# Fitting an antibody to a phage tail terminator protein

An arginine sat in a loop at the centre of this site, flanked by a second basic loop, leucine-bearing strands and a stretch of helix. The target was a phage tail terminator protein from Phenylobacterium sp., possibly a single domain of it, and the binder was an antibody Fv.

Target sequence: MNLLPLSPIVTRLKTPNLCPSFRLFGTAADLTAAAKARTPAKLAAYVVLLGAEGHDVREGSGPLRQDFDVQVSVLLRQVLSGLDGAAGLKQLETPAGEIRAALFGWQHPDADLRFTIASEGLEDFDPTTGVTLYRIDFQTRVRLMEPLT

Starting design: VH: DVQLQESGPSLVKPSQTLSLTCSVTGDSITYALWSWIRKFPGNRLEYMGYVYNPENLYYNPSLKSRISITRDTSKNQYYLDLNSVTTEDTATYYCANDNLDYWGQGTLVTVSA VL: DIVLTQSPATLSVTPGNSVSLSCRASQSVGILLHWYQQKSHESPRLLIKAASTLDSGIPSRFSGSGSGTDFTLSINSVETEDFGMYFCQQDYSNLDTFGGGTKLEIK

The predicted pose of the binder on its target:
């Protein structure tokens, strides 16, 4: 069970008219699994949990509390043969904007902070397959509290 | 060498459900997106939608209340159901892959009393 | 919906001459505009993908150009087998749309 469930992110991205460029949304175990996804969809987005880093442990007379900085990647996977890497990246400008608009400032139900962008850029381009991979990394915070009995 | 073939009735009465099958050979349908397209008299083409799985499918908004696209990976087939048809649904129906570079031969469906 | 407007609706040509077919989109589709040929009683056949990329097995007398909203299909030295309907199609959004078609016929 993840500190931050990924399915609400996929549900958000599937909201009608939010990301109309995409044919497929999914999750993947890691960036490599997302990159090697077997579907030949023209344009897909895969949500990947990059990790969670704990800090700010609070100890006192009340319940134990710890904050986690959580990073989630959205990997855009485009298949468009006959183009070079610059042309492939240009074609992704609108789709990347759709993902950015859908998640920047969005409140995940299990997170303490709205999503913000940690980084984005071209991850890979394979001219033999025509696959372009573009990555947008989002960050948020999850607070873990010791349960009260 | 992917091949697609439509099958189903050529005549459907108004208000009934139009049901078509696309049989796919030469590759498994499991890991691809599959589409339905129709061509009206007068050469107008309309994209109807696609299916990958129940969590990833799309229907043309003009048809959304009447259309269902489903699949059966064990039979390597996918299906079109169009409810409450009228004479305006008379068209040649095609199945195709997502890239629309592999098409079935098309099947004419006439909606008539 | 992204509307694709093809012109002319009908184009009469003597074999051996060259022609150009126009497709205009109601909004930018980048390069995600594709061209199809459909002969009588046949399924559509992909000619050009992504505005200018010739599909495998398509004769080099076919070529495509354009981006954004204005696209052109060119046929150099039309052959008798080229007569039929030509459609443009966009897949910039998950709702594909097609142009109304251009009929290429013998003059």
């Amino acid at each position: 069970m993840n500190l931050l469930p990924l399915s609400p992110i996929v549900t958000r991205l599937k909201t009608p008219n939010l990301c109309p460029s995409f044919r497929l949304f999914g999750t993947a175990a890691d960036l490599t699994a997302a990159a090697k996804a077997r579907t030949p969809a023209k344009l897909a987005a895969y949500v990947v949990l990059l990790g969670a880093e704990g800090h700010d442990v609070r100890e006192g007379s009340g319940p134990l509390r710890q904050d986690f900085d959580v990073q989630v990647s959205v990997l855009l996977r485009q298949v468009l043969s006959g183009l070079d890497g610059a042309a492939g990246l240009k074609q992704l400008e609108t789709p990347a904007g759709e993902i950015r608009a859908a998640l920047f400032g969005w409140q995940h139900p299990d997170a303490d902070l709205r999503f913000t962008i940690a980084s984005e850029g071209l991850e890979d381009f394979d001219p033999t397959t025509g696959v372009t991979l573009y990555r947008i990394d989002f960050q948020t915070r999850v607070r873990l509290m010791e349960p009260l009995t | 060498d992917v091949q697609l073939q439509e099958s189903g009735p050529s005549l459907v009465k108004p208000s009934q459900t139009l049901s078509l099958t696309c049989s796919v050979t030469g590759d498994s349908i499991t890991y691809a997106l599959w589409s339905w397209i129709r061509k009206f008299p007068g050469n107008r083409l309309e994209y109807m939608g696609y299916v990958y799985n129940p969590e990833n499918l799309y229907y043309n908004p003009s048809l959304k209340s009447r259309i269902s696209i489903t699949r059966d990976t064990s039979k390597n087939q996918y299906y079109l159901d169009l409810n409450s048809v009228t004479t305006e649904d008379t068209a040649t129906y095609y199945c195709a892959n997502d890239n629309l570079d592999y098409w079935g031969q098309g099947t004419l469906v006439t909606v008539s009393a | 919906d992204i509307v694709l407007t093809q012109s002319p609706a009908t184009l009469s040509v003597t074999p051996g001459n060259s022609v150009s077919l126009s497709c205009r989109a109601s909004q930018s589709v980048g390069i995600l505009l594709h061209w199809y040929q459909q002969k009588s009683h046949e399924s559509p056949r992909l000619l050009i993908k992504a505005a200018s990329t010739l599909d495998s097995g398509i004769p080099s007398r076919f070529s495509g150009s354009g981006s954004g909203t204005d696209f052109t299909l060119s046929i150099n030295s039309v052959e008798t087998e080229d007569f039929g309907m030509y459609f443009c199609q966009q897949d910039y959004s998950n709702l594909d749309t097609f142009g109304g078609g251009t009929k290429l016929e013998i003059k």

Every structure and outcome here was computed, with predicted complexes scored where the proteins meet, and none was measured. Numbering runs sequentially along each chain. Antibody residues are marked heavy or light, and all others belong to the target.

In the starting model, heavy Asp98 and light Asp96 formed salt bridges with the central arginine, Arg23, while heavy Leu33 and Tyr50 lay against it. Light Asp91 paired with Lys42. Each variant was compared with the baseline, the best design up to that point.

## Heavy p.Tyr31Arg and p.Tyr50Arg

Heavy p.Tyr31Arg with heavy p.Tyr50Arg was far inferior by the score. The tyrosines had rested against Arg38 and Arg23, respectively. Repulsion between arginines was a possible cause, but the variant could not be placed reliably enough to tell.

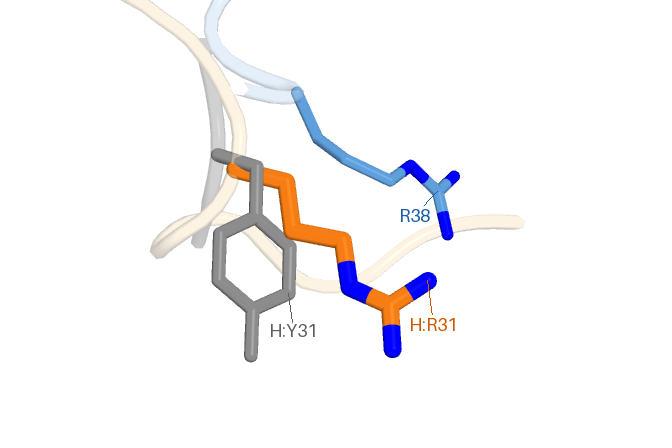
Heavy p.Tyr31Arg beside Arg38, with the old side chain gray, the new one orange and target residues blue. The close-ups each come from a single predicted structure, whose polar contacts are dashed; some don't hold up in repeat predictions, and the text doesn't count them.

## Heavy p.Asp98Tyr and light p.Thr53Asn

Combining heavy p.Asp98Tyr and light p.Thr53Asn gave a greatly inferior score. No dependable binding mode emerged. Light Thr53 had only grazed the target, so removing the heavy CDR3 aspartate that paired with Arg23 seemed the likelier cause.

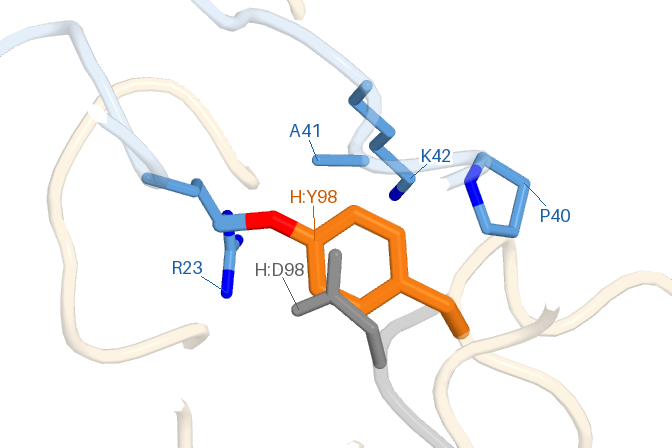
Heavy p.Asp98Tyr near Arg23, Ala41 and Lys42.

## Heavy p.Leu33Gln and light p.Ser93Tyr

With heavy p.Leu33Gln and light p.Ser93Tyr, the design was much inferior. Its placement became uncertain. A polar amide replaced the leucine lying against Arg23 and Ala41, and a bulky ring replaced a serine skimming the Pro20 loop. Either could have spoiled the fit.

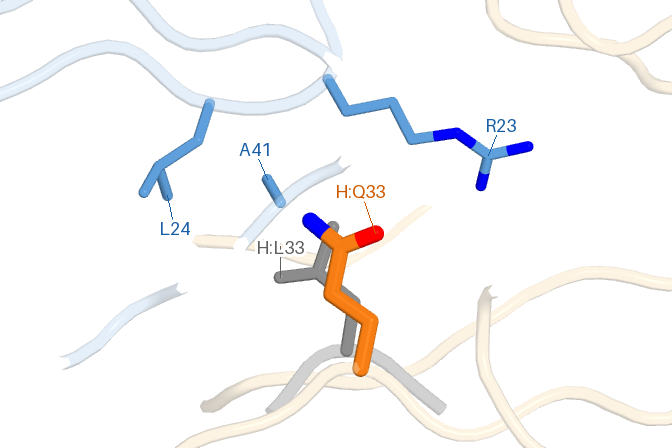
Heavy p.Leu33Gln near Arg23, Leu24 and Ala41.

## Light p.Ser93Arg

Light p.Ser93Arg was superior by the score and became the baseline. Where serine had hardly reached the target, this CDR3 arginine lay against Pro20 and formed a salt bridge with Glu98 on the helix. The added reach probably helped, although that bridge came and went in later models.

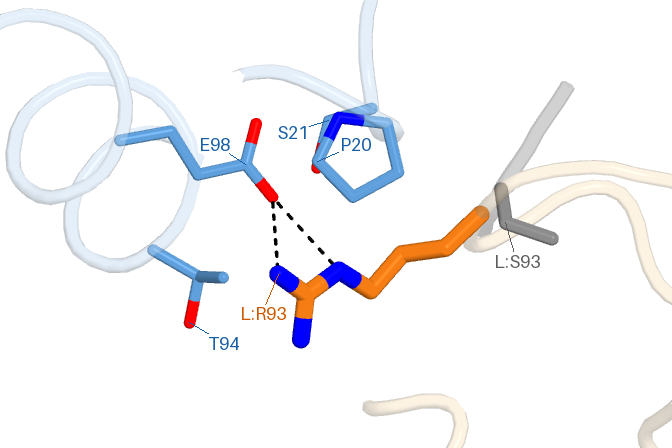
Light p.Ser93Arg near Pro20, Ser21 and Glu98.

## Heavy p.Tyr50Asp

The score for heavy p.Tyr50Asp was far inferior. An acid beside Arg23 looked attractive, yet no trustworthy complex was predicted. Tyrosine had covered that arginine and hydrogen-bonded to its backbone, and aspartate was probably too short to take over.

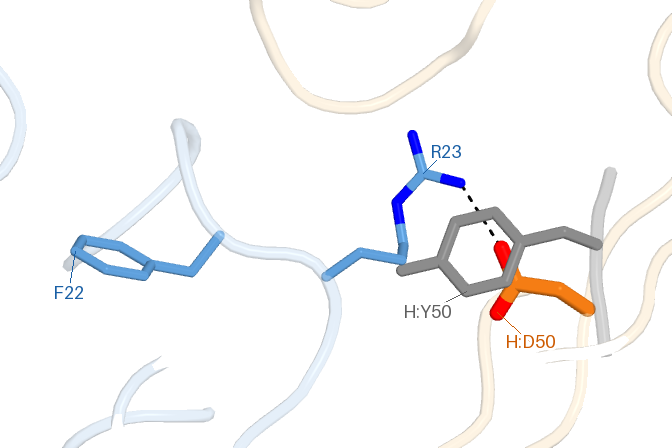
Heavy p.Tyr50Asp beside Phe22 and Arg23.

## Heavy p.Tyr52Phe and light p.Asp96Ser

Heavy p.Tyr52Phe plus light p.Asp96Ser left the score about level, and neither was kept. Phenylalanine preserved the packing on Leu24 and Thr39, suggesting the hydroxyl was dispensable. Serine gave up a salt bridge to Arg23, perhaps offset by a new hydrogen bond from the light Asn94 backbone to that residue.

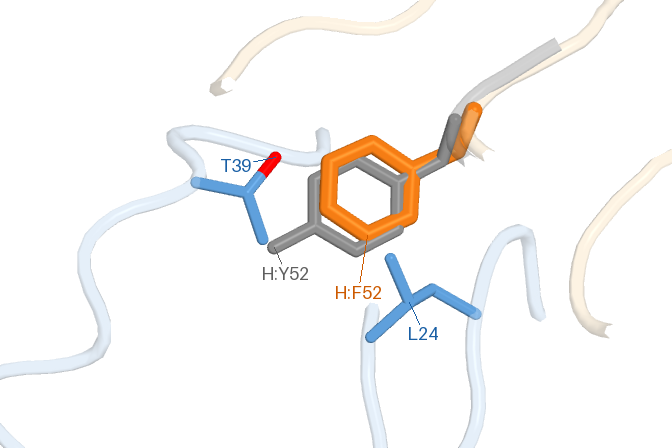
Heavy p.Tyr52Phe beside Leu24 and Thr39.

## Heavy p.Tyr50Arg and p.Asn53Asp

Heavy p.Tyr50Arg paired with heavy p.Asn53Asp proved superior, and both entered the baseline. The new arginine lost the backbone hydrogen bond but still lay against Arg23 despite their like charges, as arginines can. Heavy position 53 made no lasting contact before or after. Elsewhere, heavy Asp27 gained backbone hydrogen bonds to Arg38 and Thr39 as heavy Tyr31 left Arg38. Neither substitution could be credited separately.

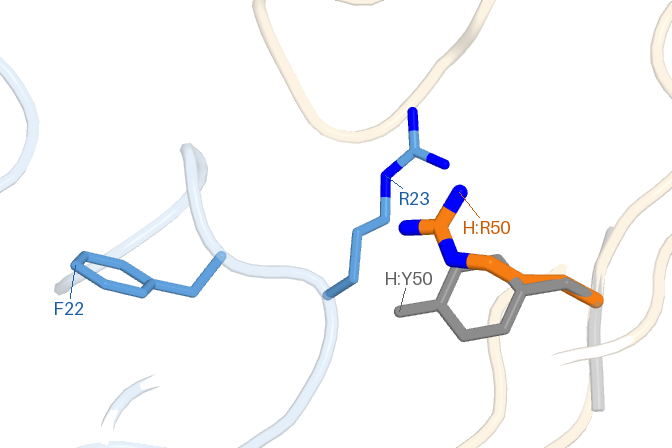
Heavy p.Tyr50Arg beside Phe22 and Arg23.

## Heavy p.Leu33Ile and light p.Leu32Arg

By the score, heavy p.Leu33Ile with light p.Leu32Arg was far inferior. Isoleucine still touched Arg23 and Ala41, and arginine still touched Leu80. Heavy Asp27 lost its hold on Arg38 and Thr39, but the contacts did little to explain so large a drop.

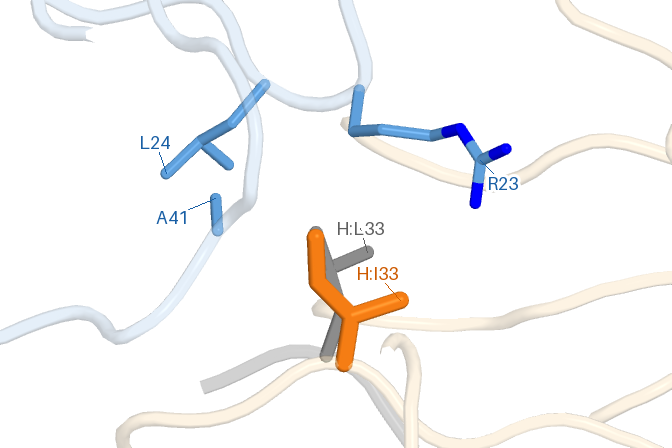
Heavy p.Leu33Ile near Arg23, Leu24 and Ala41.

## Heavy p.Leu33Trp and light p.Lys49Gln

The variant carrying heavy p.Leu33Trp and light p.Lys49Gln was greatly inferior. Tryptophan kept leucine's partners, though its bulk may have strained the fit. In the light framework, glutamine lost the lysine's hydrogen bond to Ser81, and the heavy Asp27 contacts disappeared too.

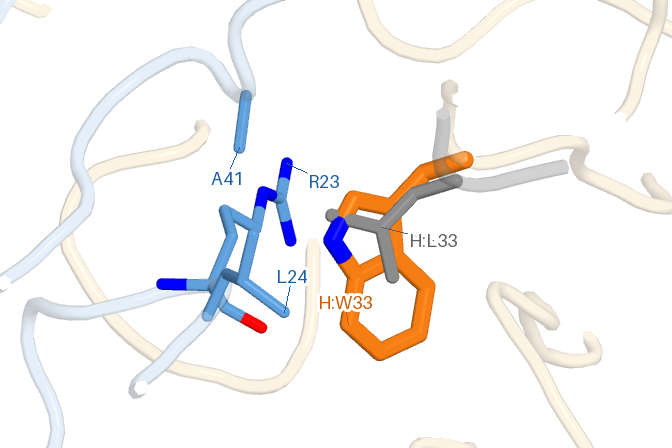
Heavy p.Leu33Trp near Arg23, Leu24 and Ala41.

## Heavy p.Tyr52Val and p.Asp98Leu

Together, heavy p.Tyr52Val and heavy p.Asp98Leu scored as far inferior. The prediction settled on no credible arrangement. Valine removed the ring that had met Leu24, while leucine could neither pair with Arg23 nor offer a side-chain hydrogen bond to the Lys42 backbone.

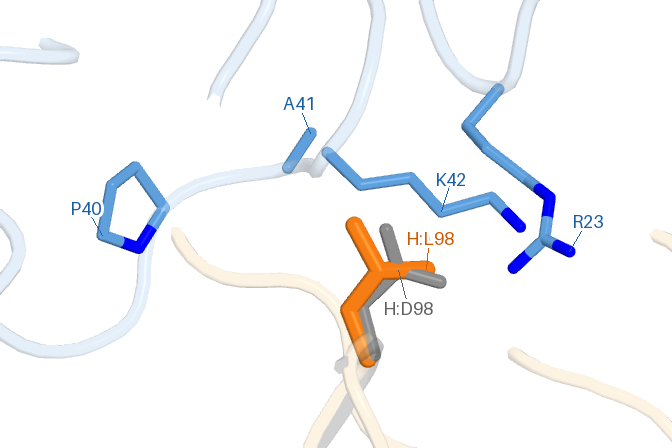
Heavy p.Asp98Leu, laid onto the earlier design's pose, near Arg23 and Lys42.

## Light p.Leu32Arg

Alone, light p.Leu32Arg was inferior by the score. This CDR1 arginine rested on Leu80 as leucine had, but found no polar partner on the target, plausibly leaving its charge poorly satisfied. Heavy Asp27 also lost hydrogen bonds to Thr39.

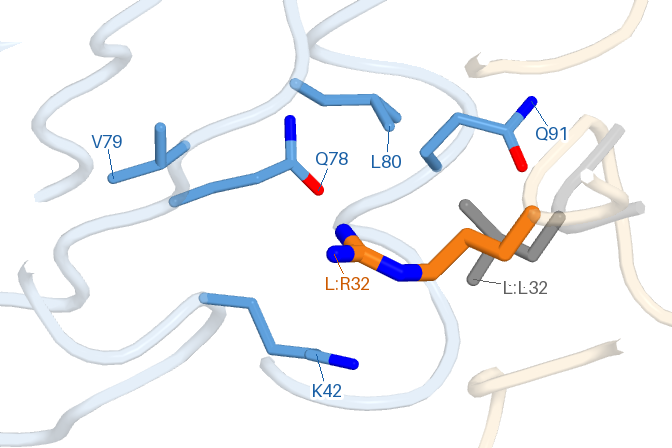
Light p.Leu32Arg near Lys42, Val79 and Leu80.

## Heavy p.Glu55Asn and light p.Arg93Val

A much inferior score followed heavy p.Glu55Asn and light p.Arg93Val. Heavy position 55 went from brushing Lys14 to bonding with it through its backbone. Light position 93 lost its backbone hydrogen bond to Arg23, and valine scarcely met that loop. This retreat may have contributed, along with the loss of the heavy Asp27 contacts.

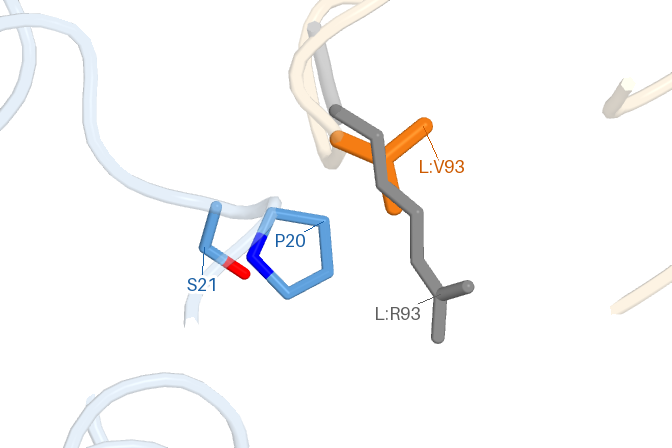
Light p.Arg93Val beside Pro20 and Ser21.

## Heavy p.Tyr31Ala and light p.Asp96Glu

Heavy p.Tyr31Ala alongside light p.Asp96Glu came out inferior. Glutamate maintained the salt bridge to Arg23. The tyrosine had been lying across target residues Ala33, Lys36 and Ala37, whereas alanine only skimmed Arg38 to Pro40, so lost packing was the likelier explanation.

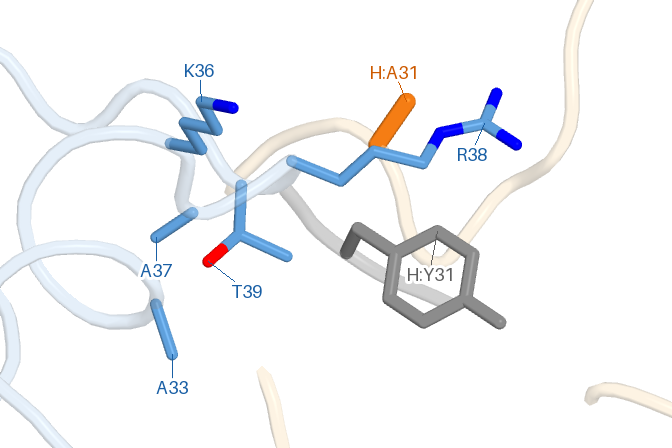
Heavy p.Tyr31Ala near Lys36, Ala37 and Arg38.

## Light p.Leu32Arg and p.Leu95Pro

Light p.Leu32Arg joined by light p.Leu95Pro was superior by the score, making a new baseline. The arginine now hydrogen-bonded to the backbones of Lys42 and Val79 while lying against Lys42 and Leu80. Proline, like the leucine before it, had no stable target contact. Since arginine alone had been inferior, proline may have shaped light CDR3 in a way that let it settle. Heavy Tyr31 returned to Arg38, and the heavy Asp27 contacts vanished, evidently dispensable here.

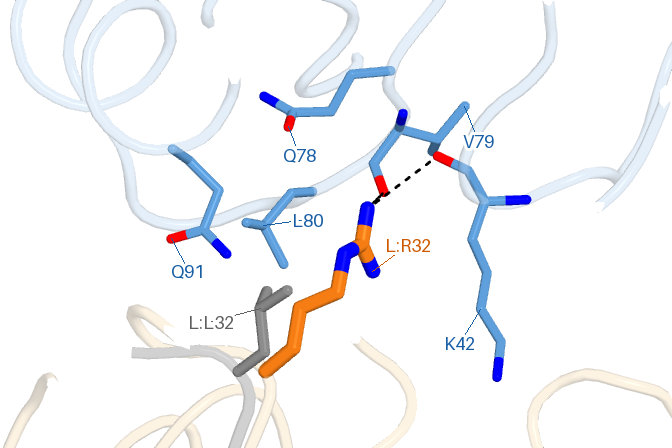
Light p.Leu32Arg near Lys42, Val79 and Leu80.

## Heavy p.Tyr31Ala and light p.Gly30Ala

The pairing of heavy p.Tyr31Ala and light p.Gly30Ala was inferior. Light position 30 only grazed Gln91 either way, while heavy position 31 lost its packing on Arg38. A second decline with alanine there suggested the ring was useful, though this substitution was never isolated.

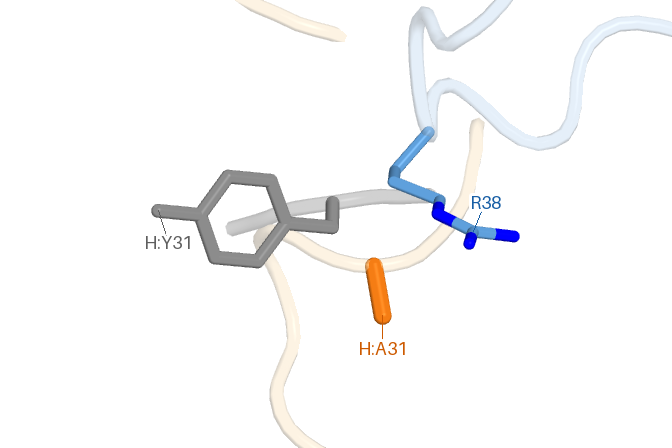
Heavy p.Tyr31Ala beside Arg38.

## Heavy p.Arg50Tyr and light p.Arg93Thr

With heavy p.Arg50Tyr and light p.Arg93Thr, the score was essentially unchanged, and the baseline stood. Tyrosine restored the hydrogen bond to the Arg23 backbone, and threonine kept the contact with Pro20. Packing seemed to matter more than charge at both positions, though opposing effects could have cancelled.

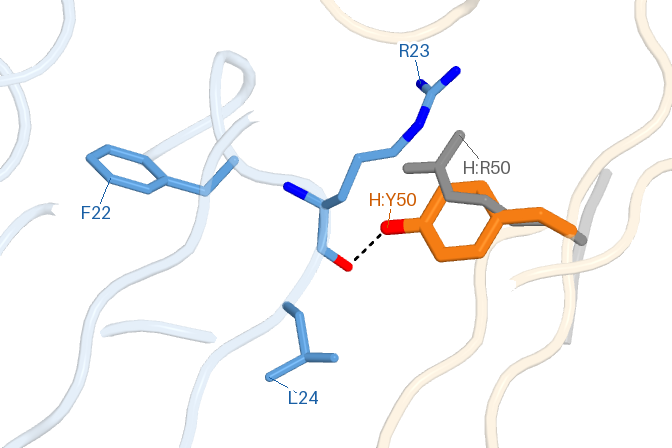
Heavy p.Arg50Tyr near Phe22, Arg23 and Leu24.

## Heavy p.Asn99Asp

Heavy p.Asn99Asp was neither superior nor inferior, and was not retained. A glancing contact with Lys42 became a salt bridge. That lysine already had light Asp91 as a partner, which may explain why another acid added little.

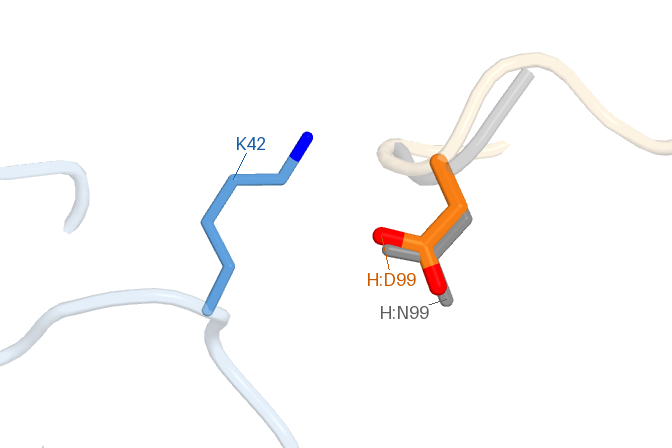
Heavy p.Asn99Asp beside Lys42.

## What the predictions favored

The best design carried heavy p.Tyr50Arg and p.Asn53Asp with light p.Leu32Arg, p.Ser93Arg and p.Leu95Pro. It was far superior to the start by the score, with a confidently modelled interface, though real binding remained unknown.

Final design: VH: DVQLQESGPSLVKPSQTLSLTCSVTGDSITYALWSWIRKFPGNRLEYMGRVYDPENLYYNPSLKSRISITRDTSKNQYYLDLNSVTTEDTATYYCANDNLDYWGQGTLVTVSA VL: DIVLTQSPATLSVTPGNSVSLSCRASQSVGIRLHWYQQKSHESPRLLIKAASTLDSGIPSRFSGSGSGTDFTLSINSVETEDFGMYFCQQDYRNPDTFGGGTKLEIK

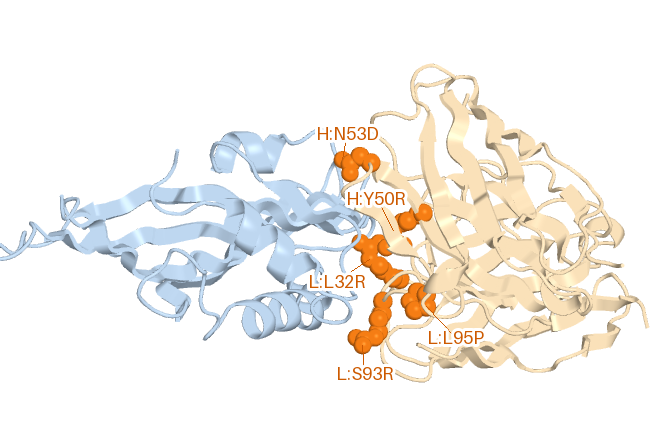
The whole final complex, with the target pale blue, the binder pale orange and side chains differing from the start as orange spheres.

The predictions favored surrounding Arg23 with an aspartate at heavy 98, a leucine at heavy 33 and a large side chain, tyrosine or arginine, at heavy 50. Light Asp96 supplied another salt bridge but appeared more negotiable. For Lys42, light Asp91 seemed to provide enough opposing charge.

Around that core, the models favored aromatic rings at heavy 31 and 52, against Arg38 and Leu24, and a residue at light 93 that met Pro20, as arginine and threonine did. Light Ile31 covered Leu80 and Leu83, and light Tyr92 covered Thr94 and Pro95. Arginine at light 32 was favored only alongside light Pro95, when it reached the target's backbone.

The clearest things to avoid were aspartate at heavy 50 and light Arg32 on its own. On the weaker evidence of paired substitutions, the predictions also discouraged replacing heavy Leu33 or Asp98, shrinking either heavy-chain ring, and placing valine at light 93.